User: The target is the molybdopterin synthase sulfur carrier subunit from Leeuwenhoekiella aequorea.

Target sequence: MTITLKYFGQLAEVFETSEETRDLENINVTDLIKEISSGYDLDHIPYQIAVNQRIIDCNEQVNLNDGDTLALLPPFAGG

Starting antibody Fv, each chain numbered sequentially: VH: EVQLQQSGPELVKPGASVKISCKTSGYTFTDHSMYWVKQSLGKSLEWIGGNLLGIDILTYKQFFKGKATLTVDKSSSTAYMELRSLTSEDSAVYYCARNKDKDKQAMDFWGQGTSVTVSS VL: DIVMTQSQKFMSTSVGDRVSVTCKSSQNVENALAWYQQKPGQSPKALIYSASNRLSGVPDHFTGSGSGTDFTLTISNVQSADLAEYFCQQTLLYPWTFGGGTKLEIK

Here is the predicted structure of the unmutated complex.
Amino acid sequence: MTITLKYFGQLAEVFETSEETRDLENINVTDLIKEISSGYDLDHIPYQIAVNQRIIDCNEQVNLNDGDTLALLPPFAGG
Amino acid sequence: EVQLQQSGPELVKPGASVKISCKTSGYTFTDHSMYWVKQSLGKSLEWIGGNLLGIDILTYKQFFKGKATLTVDKSSSTAYMELRSLTSEDSAVYYCARNKDKDKQAMDFWGQGTSVTVSS
Amino acid sequence: DIVMTQSQKFMSTSVGDRVSVTCKSSQNVENALAWYQQKPGQSPKALIYSASNRLSGVPDHFTGSGSGTDFTLTISNVQSADLAEYFCQQTLLYPWTFGGGTKLEIK
Repeated sequence: MTITLKYFGQLAEVFETSEETRDLENINVTDLIKEISSGYDLDHIPYQIAVNQRIIDCNEQVNLNDGDTLALLPPFAGG
Repeated sequence: EVQLQQSGPELVKPGASVKISCKTSGYTFTDHSMYWVKQSLGKSLEWIGGNLLGIDILTYKQFFKGKATLTVDKSSSTAYMELRSLTSEDSAVYYCARNKDKDKQAMDFWGQGTSVTVSS
Repeated sequence: DIVMTQSQKFMSTSVGDRVSVTCKSSQNVENALAWYQQKPGQSPKALIYSASNRLSGVPDHFTGSGSGTDFTLTISNVQSADLAEYFCQQTLLYPWTFGGGTKLEIK
């Protein structure tokens, strides 16, 4: 399945892009975040996750579907 | 001058729905996030949720998911909140308020408030 | 959700006094804290953003301080027009959350 990742604010600088796509097998948000954060120092940056333009709870298990968009939102991202 | 003009008071029956409007003027509507706040008589302010208009993202406090639906009409610079399945616990004053700036976060302009009374 | 606690629900003071309204967050919110004033029958008015910065038009006898989890709004030389309820709010993470409020009475 194809997932669009969007990085806002400070996170766009960390990942050196504001957007990318990934072809993935069945995955939930928690596991995808672990995968994309591997090799980056995100532990000290607060951020929240939106799936398809809706912020999700940090404890929420969300499975991703083909065509879904995942946004990483540090503080101040919403304008 | 920045203004947020809310729709008038609502007196409704239990189980009904209401839709509160918040018409804005004096600034670029999509440059500022819009938030909604509940204040029951004698109680604190409760943040309901918001539309992060610059990036088109919605956020809700969990308690209000399923109770409140936030929408906007960008062509009329108007934000809306619909409250459904009303009970007496929903009787309150409801405010819209915009965010100041992305770097300087505070709700700097507020609507005048909309009183919702749910008669039992 | 981040819980914001204002332990002082009601305060009584006199014109000319100095009062401090406290606010504690359940976790580190850095400096992402706002203060609001609500006078009877009115909408809230923002006083402070980012813990210590006054909004335009806010009198300089309002001073915000603190960071992390402990925050204070200081009202020096209290005036009769300062009769209001004061709320803190964290703005670091959604959902944004308010403190329970502190009602200031002027004797």

Model: Every structure here, and every verdict on binding, comes from computation rather than measurement.

User: What do heavy I57→V, L58→M and D101→H do in the first trial?

Model: In CDR-H2, I57 rests against target A50, Q53, I55 and L73, while L58 forms backbone hydrogen bonds with target Q53 and I55. D101, in CDR-H3, grazes target G79. The set is predicted to be harmful. M58 keeps the bonds, but V57 loses target A50 and L73. Although heavy I55 picks up L73, valine may underfill this hydrophobic patch.

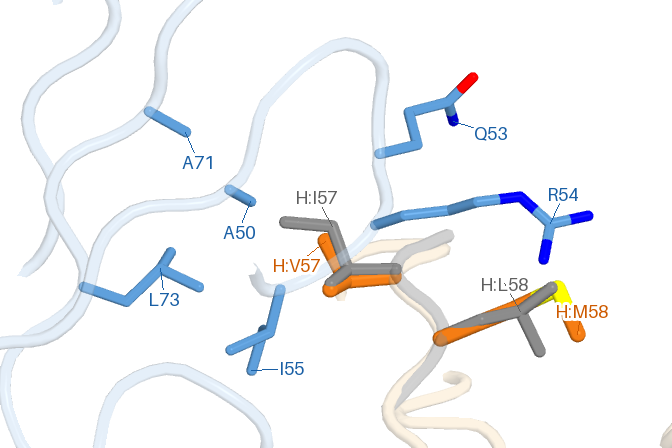
Heavy I57→V and L58→M near target A50, Q53, I55 and L73, with old side chains gray, new ones orange and target residues blue. These views use one predicted model apiece and draw its polar contacts as dashes; the text goes by what most predictions agree on, which may be fewer bonds.

User: How about heavy I55→V with light E30→M, A32→L and L93→F?

Model: Heavy I55 touches target F8 and G78. Light E30 grazes target P46, A32 has no lasting contact, and L93 meets target Q48. These replacements are predicted to be helpful and enter the working design. Heavy V55 retains only F8, but light L32 reaches target P75 and F76, and light F93 spans target P46, Y47 and Q48. Larger nonpolar side chains probably cover these ring-rich loops better, though no replacement is isolated.

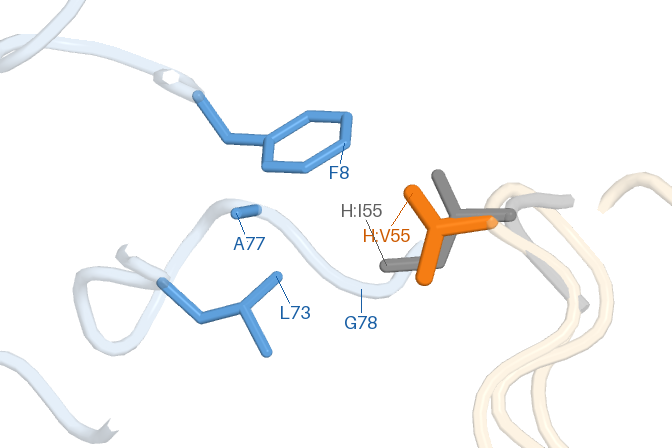
Heavy I55→V beside target F8, L73, A77 and G78.

User: Next come heavy D31→Y, S33→F and L53→I, with light F93→L.

Model: Heavy S33, in CDR-H1, hydrogen-bonds to the target's G78 backbone, D31 and L53 skim the target's G78–G79 tail, and light F93 covers target P46–Q48. The prediction is that this is very harmful. No reliable binding arrangement emerges. Phenylalanine lacks serine's hydroxyl and may crowd the tail.

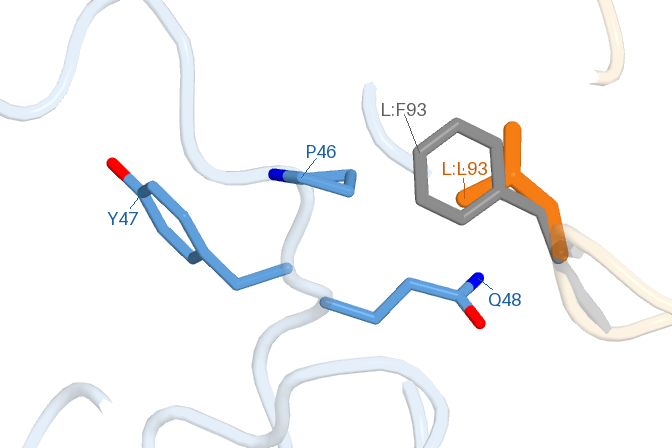
Light F93→L, overlaid on the earlier pose, by target P46, Y47 and Q48.

User: And heavy L52→Q and K102→D with light F93→K?

Model: Heavy L52 and K102 lie against target G78 and G79 respectively, and light F93 against target P46–Q48. Together the replacements are predicted to be very harmful. The complex becomes uncertain, perhaps because two hydrophobic contacts turn polar.

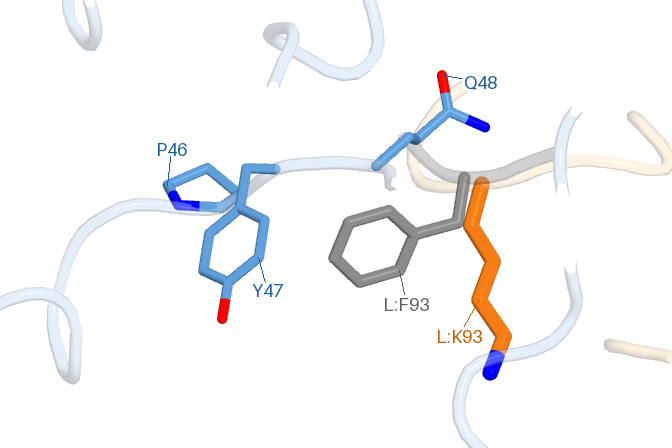
Light F93→K near target P46, Y47 and Q48.

User: What about heavy G54→R and V55→I with light F93→L?

Model: Heavy G54 brushes target G78, V55 touches target F8, and light F93 covers target P46–Q48. This trial is predicted to be strongly harmful, leaving no dependable pose. The other two replacements restore starting residues, so suspicion falls on arginine crowding the tail.

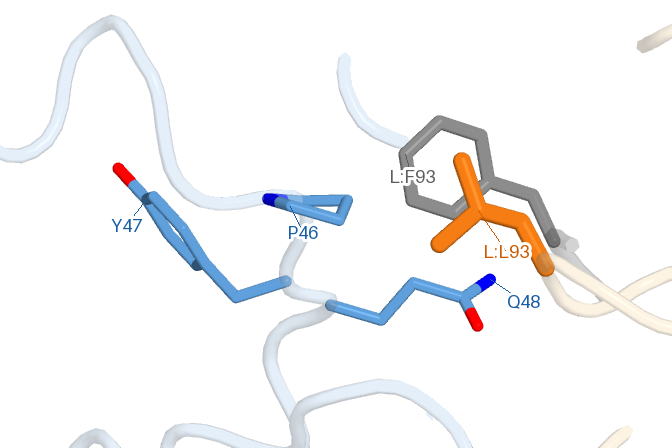
Light F93→L beside target P46, Y47 and Q48.

User: Suppose we take heavy S33→T, G54→K and T59→E, plus light Y94→V.

Model: Heavy S33 and G54 flank target G78, and T59 meets target I55. Light Y94 leans on target Q48 and bonds to it through the backbone. The combination is predicted to be very harmful. Docking is unresolved, possibly because glutamate suits a hydrophobic neighbor poorly and lysine needs more room than glycine.

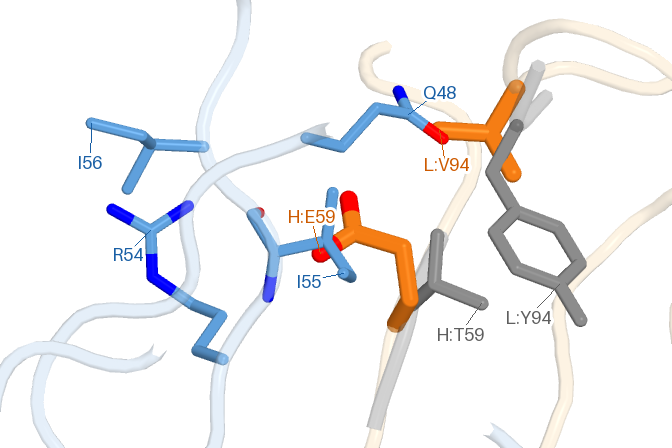
Light Y94→V and heavy T59→E, overlaid on the earlier pose, near target Q48, R54 and I55.

User: How do heavy H32→S, L52→H, I57→S and K102→L fare?

Model: H32, L52 and K102 border the target's tail, while I57 fills the patch around target A50 and L73. They are predicted to be highly harmful as a group. No trustworthy pose remains. Serine would fill that patch even less than valine, a plausible contributor.

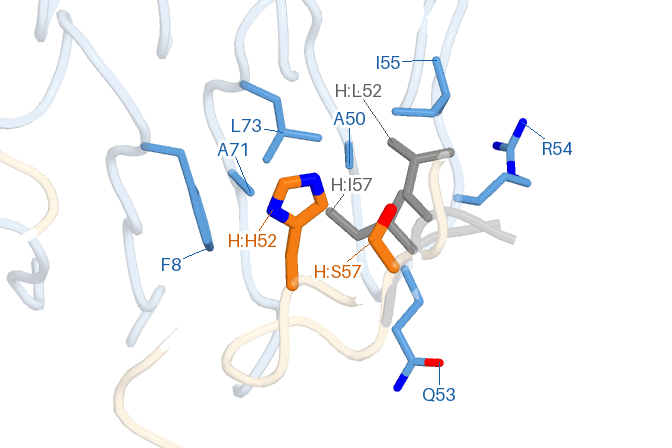
Heavy I57→S and L52→H near target F8, A50, I55 and L73.

User: What happens with heavy D56→L and L58→D plus light Y94→S?

Model: All three original residues make backbone hydrogen bonds: heavy D56 with target Q53, L58 with target Q53 and I55, and light Y94 with target Q48. Replacing them is predicted to be very harmful. The antibody finds no convincing placement. Their side chains may help position those backbones.

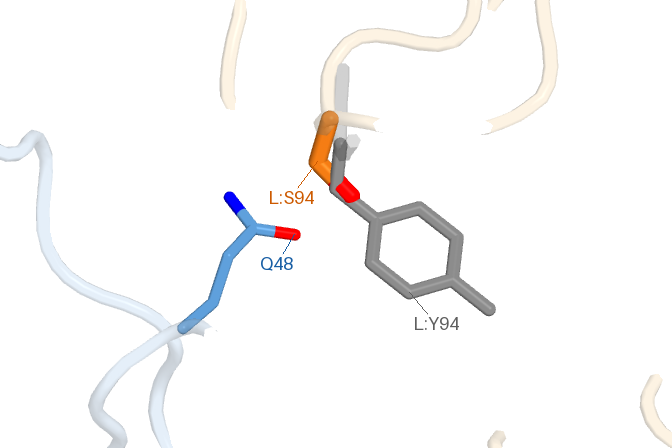
Light Y94→S, overlaid on the earlier pose, beside target Q48.

User: And light L92→V alone?

Model: This CDR-L3 leucine bridges target P46 and P75. Shortening it is predicted to be harmful. Valine only skims target Q48 and P75, although light M30 moves against P46. Leucine's reach seems necessary to span both prolines.

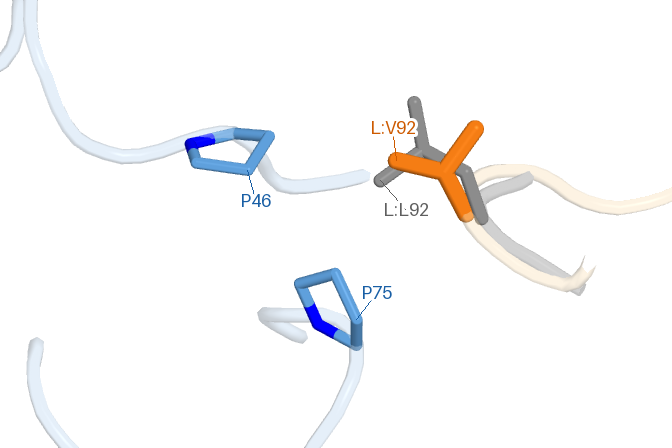
Light L92→V near target P46 and P75.

User: What does light F93→G do?

Model: The ring lies across target P46, Y47 and Q48. Its removal is predicted to be very harmful. The pose changes, with glycine merely brushing target P74 and P75. This isolated replacement suggests that the side chain helps orient the antibody, though glycine may also loosen the loop.

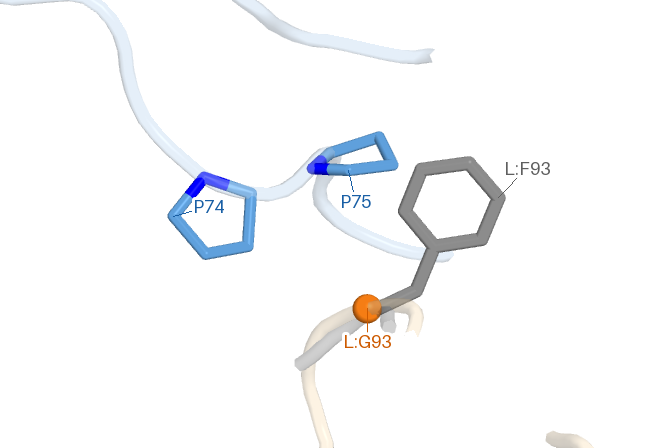
Light F93→G near target P74 and P75, with the old binder overlaid on the new pose.

User: Consider heavy V55→S and L58→K with light F93→I.

Model: Heavy V55 touches target F8, L58 pairs with the backbone of target Q53 and I55, and light F93 covers target P46–Q48. This set is predicted to be strongly harmful. The pose cannot be pinned down, perhaps because both chains give up nonpolar surface.

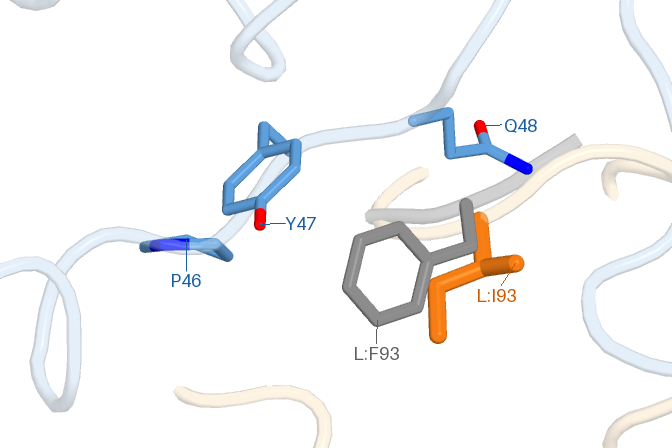
Light F93→I, overlaid on the earlier pose, by target P46, Y47 and Q48.

User: What of heavy G54→I, D101→E and K102→M with light F93→T?

Model: The three heavy residues line the target's tail, and light F93 sits on target P46–Q48. The trial is predicted to be very harmful. The antibody shifts: heavy I54 meets target K6, heavy M102 reaches target F8, G9 and S18, and light T93 touches target P75 and A77. These contacts apparently cannot make up for the original arrangement.

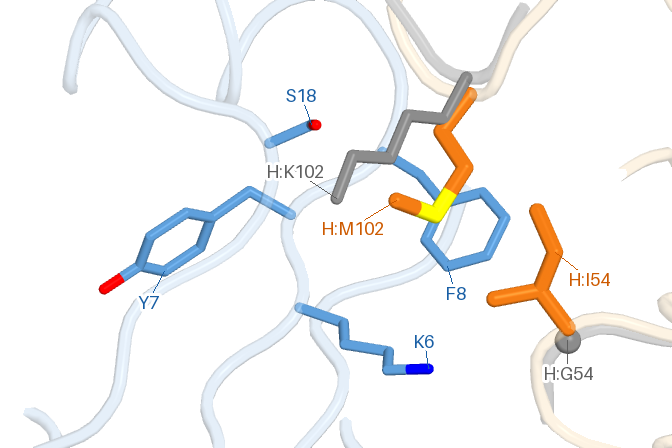
Heavy K102→M and G54→I near target K6, F8 and S18, with the old binder overlaid on the new pose.

User: And heavy L53→I, D56→R and K102→R?

Model: L53 grazes target G78, D56 bonds to target Q53, and K102 touches target G79. Though two replacements are conservative, the trio is predicted to be very harmful. No credible complex forms. Reversing the charge at heavy 56, near target R54, is one possible cause.

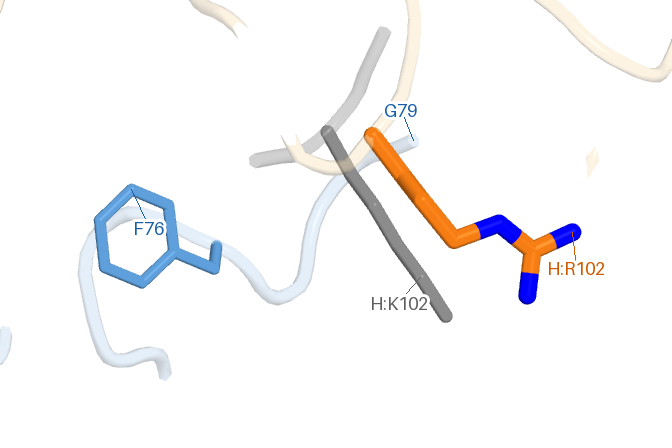
Heavy K102→R, overlaid on the earlier pose, near target F76 and G79.

User: How about heavy N99→D and D101→G with light L32→N and F93→L?

Model: Heavy N99 bonds to the target's G79 backbone, which D101 grazes. Light L32 covers target P75 and F76, and F93 covers target P46–Q48. The result is predicted to be harmful. Heavy D99 loses the bond, plausibly because aspartate lacks asparagine's donor group. Light N32 only skims F76 and L93 keeps just Q48, so lost packing probably contributes.

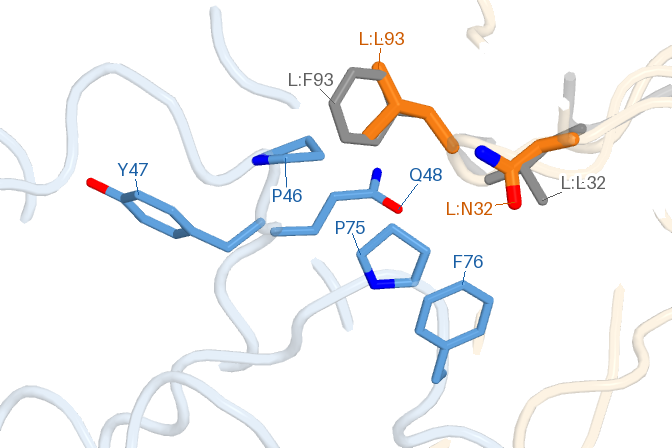
Light F93→L and L32→N near target P46, Y47, Q48, P75 and F76.

User: What does heavy Q105→G do alone?

Model: This CDR-H3 glutamine hydrogen-bonds to the target's P75 backbone. Replacing it is predicted to be helpful, and the working design takes it on. Glycine only brushes target F76, and light L92 loses P75. However, heavy S33 and G54 gain backbone bonds with target G79 and G78 respectively, and heavy V55 now meets G78. Removing bulk may let the tail settle against the heavy chain.

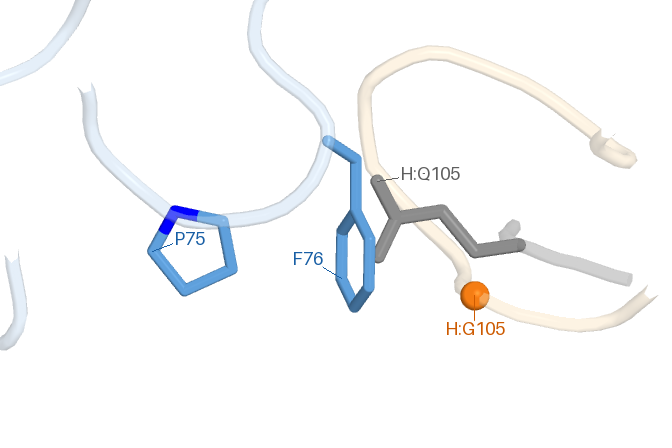
Heavy Q105→G beside target P75 and F76.

User: And heavy K100→L, D101→G and K102→E?

Model: K100 has no lasting contact, while D101 and K102 now only skim the region of target F76 and G79. The set is predicted to be helpful and joins the working design. G101 grazes G79 and the other two make no stable contact, so contacts do not explain the gain. Loop shape or charge may matter.

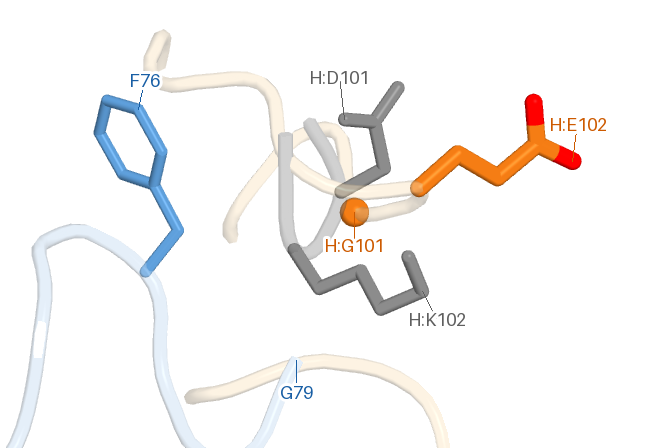
Heavy D101→G and K102→E near target F76 and G79.

User: What about heavy L58→T?

Model: Besides its backbone bonds to target Q53 and I55, the leucine now rests on target R54. The replacement is predicted to be very harmful. Both bonds and the R54 contact vanish, and heavy I57 loses target A50, although heavy V55 gains target A77. Methionine kept those bonds, so a short, beta-branched side chain may misalign this stretch.

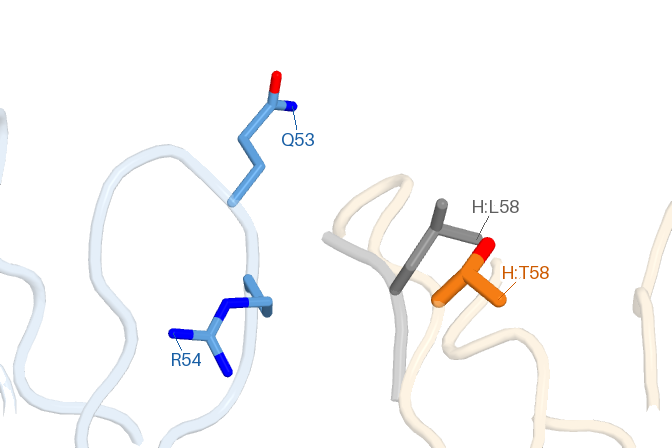
Heavy L58→T beside target Q53 and R54.

User: And heavy G54→Q, T59→I and K104→L with light F93→M?

Model: Heavy G54 bonds to target G78, T59 touches target I55, K104 grazes target F76, and light F93 covers target P46–Q48. These replacements are predicted to be very harmful. Heavy Q54 adds a bond to target G79, but light M93 keeps only Q48, heavy I57 loses target A50, and heavy L58 loses target R54 and its Q53 bond. Gains at the tail seem outweighed by losses elsewhere.

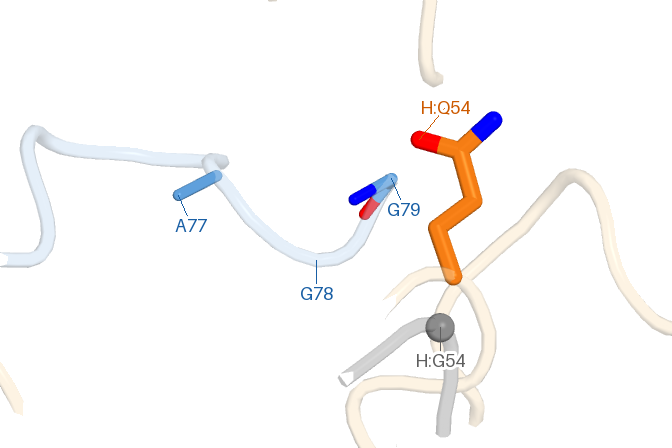
Heavy G54→Q near target A77, G78 and G79.

User: Which design comes out best, and what does this target want?

Model: The best combines heavy I55→V, K100→L, D101→G, K102→E and Q105→G with light E30→M, A32→L and L93→F. It has a confidently modelled interface and is predicted to bind far better than the start.

Final sequence: VH: EVQLQQSGPELVKPGASVKISCKTSGYTFTDHSMYWVKQSLGKSLEWIGGNLLGVDILTYKQFFKGKATLTVDKSSSTAYMELRSLTSEDSAVYYCARNLGEDKGAMDFWGQGTSVTVSS VL: DIVMTQSQKFMSTSVGDRVSVTCKSSQNVMNLLAWYQQKPGQSPKALIYSASNRLSGVPDHFTGSGSGTDFTLTISNVQSADLAEYFCQQTLFYPWTFGGGTKLEIK

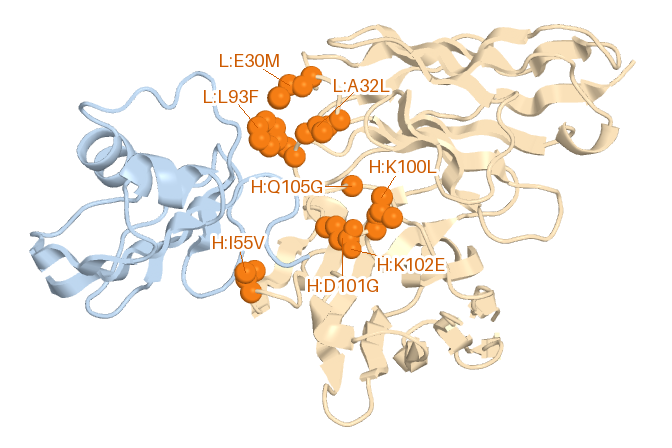
The whole final complex, with the target pale blue, the binder pale orange and side chains that differ from the start as orange spheres.

The predictions favor hydrophobic coverage by the light chain: an aromatic ring at 93 across target P46–Q48, leucine at 92 against P46, and leucine at 32 over P75 and F76, with Y94 retained beside Q48. On the heavy chain, they favor isoleucine at 57 for the A50 and L73 patch, leucine at 58 for backbone pairing with Q53 and I55, and a nonpolar residue at 55 against F8. The target's glycine tail appears to want room and hydrogen bonds, supplied by heavy S33, G54 and N99 and helped by glycine at heavy 105.

The clearest things to avoid, each predicted to be harmful alone, are valine at light 92, glycine at light 93 and threonine at heavy 58. Bulk at heavy 33 or 54 and polar residues on the hydrophobic patches also look unfavorable, though that evidence comes only from combined replacements.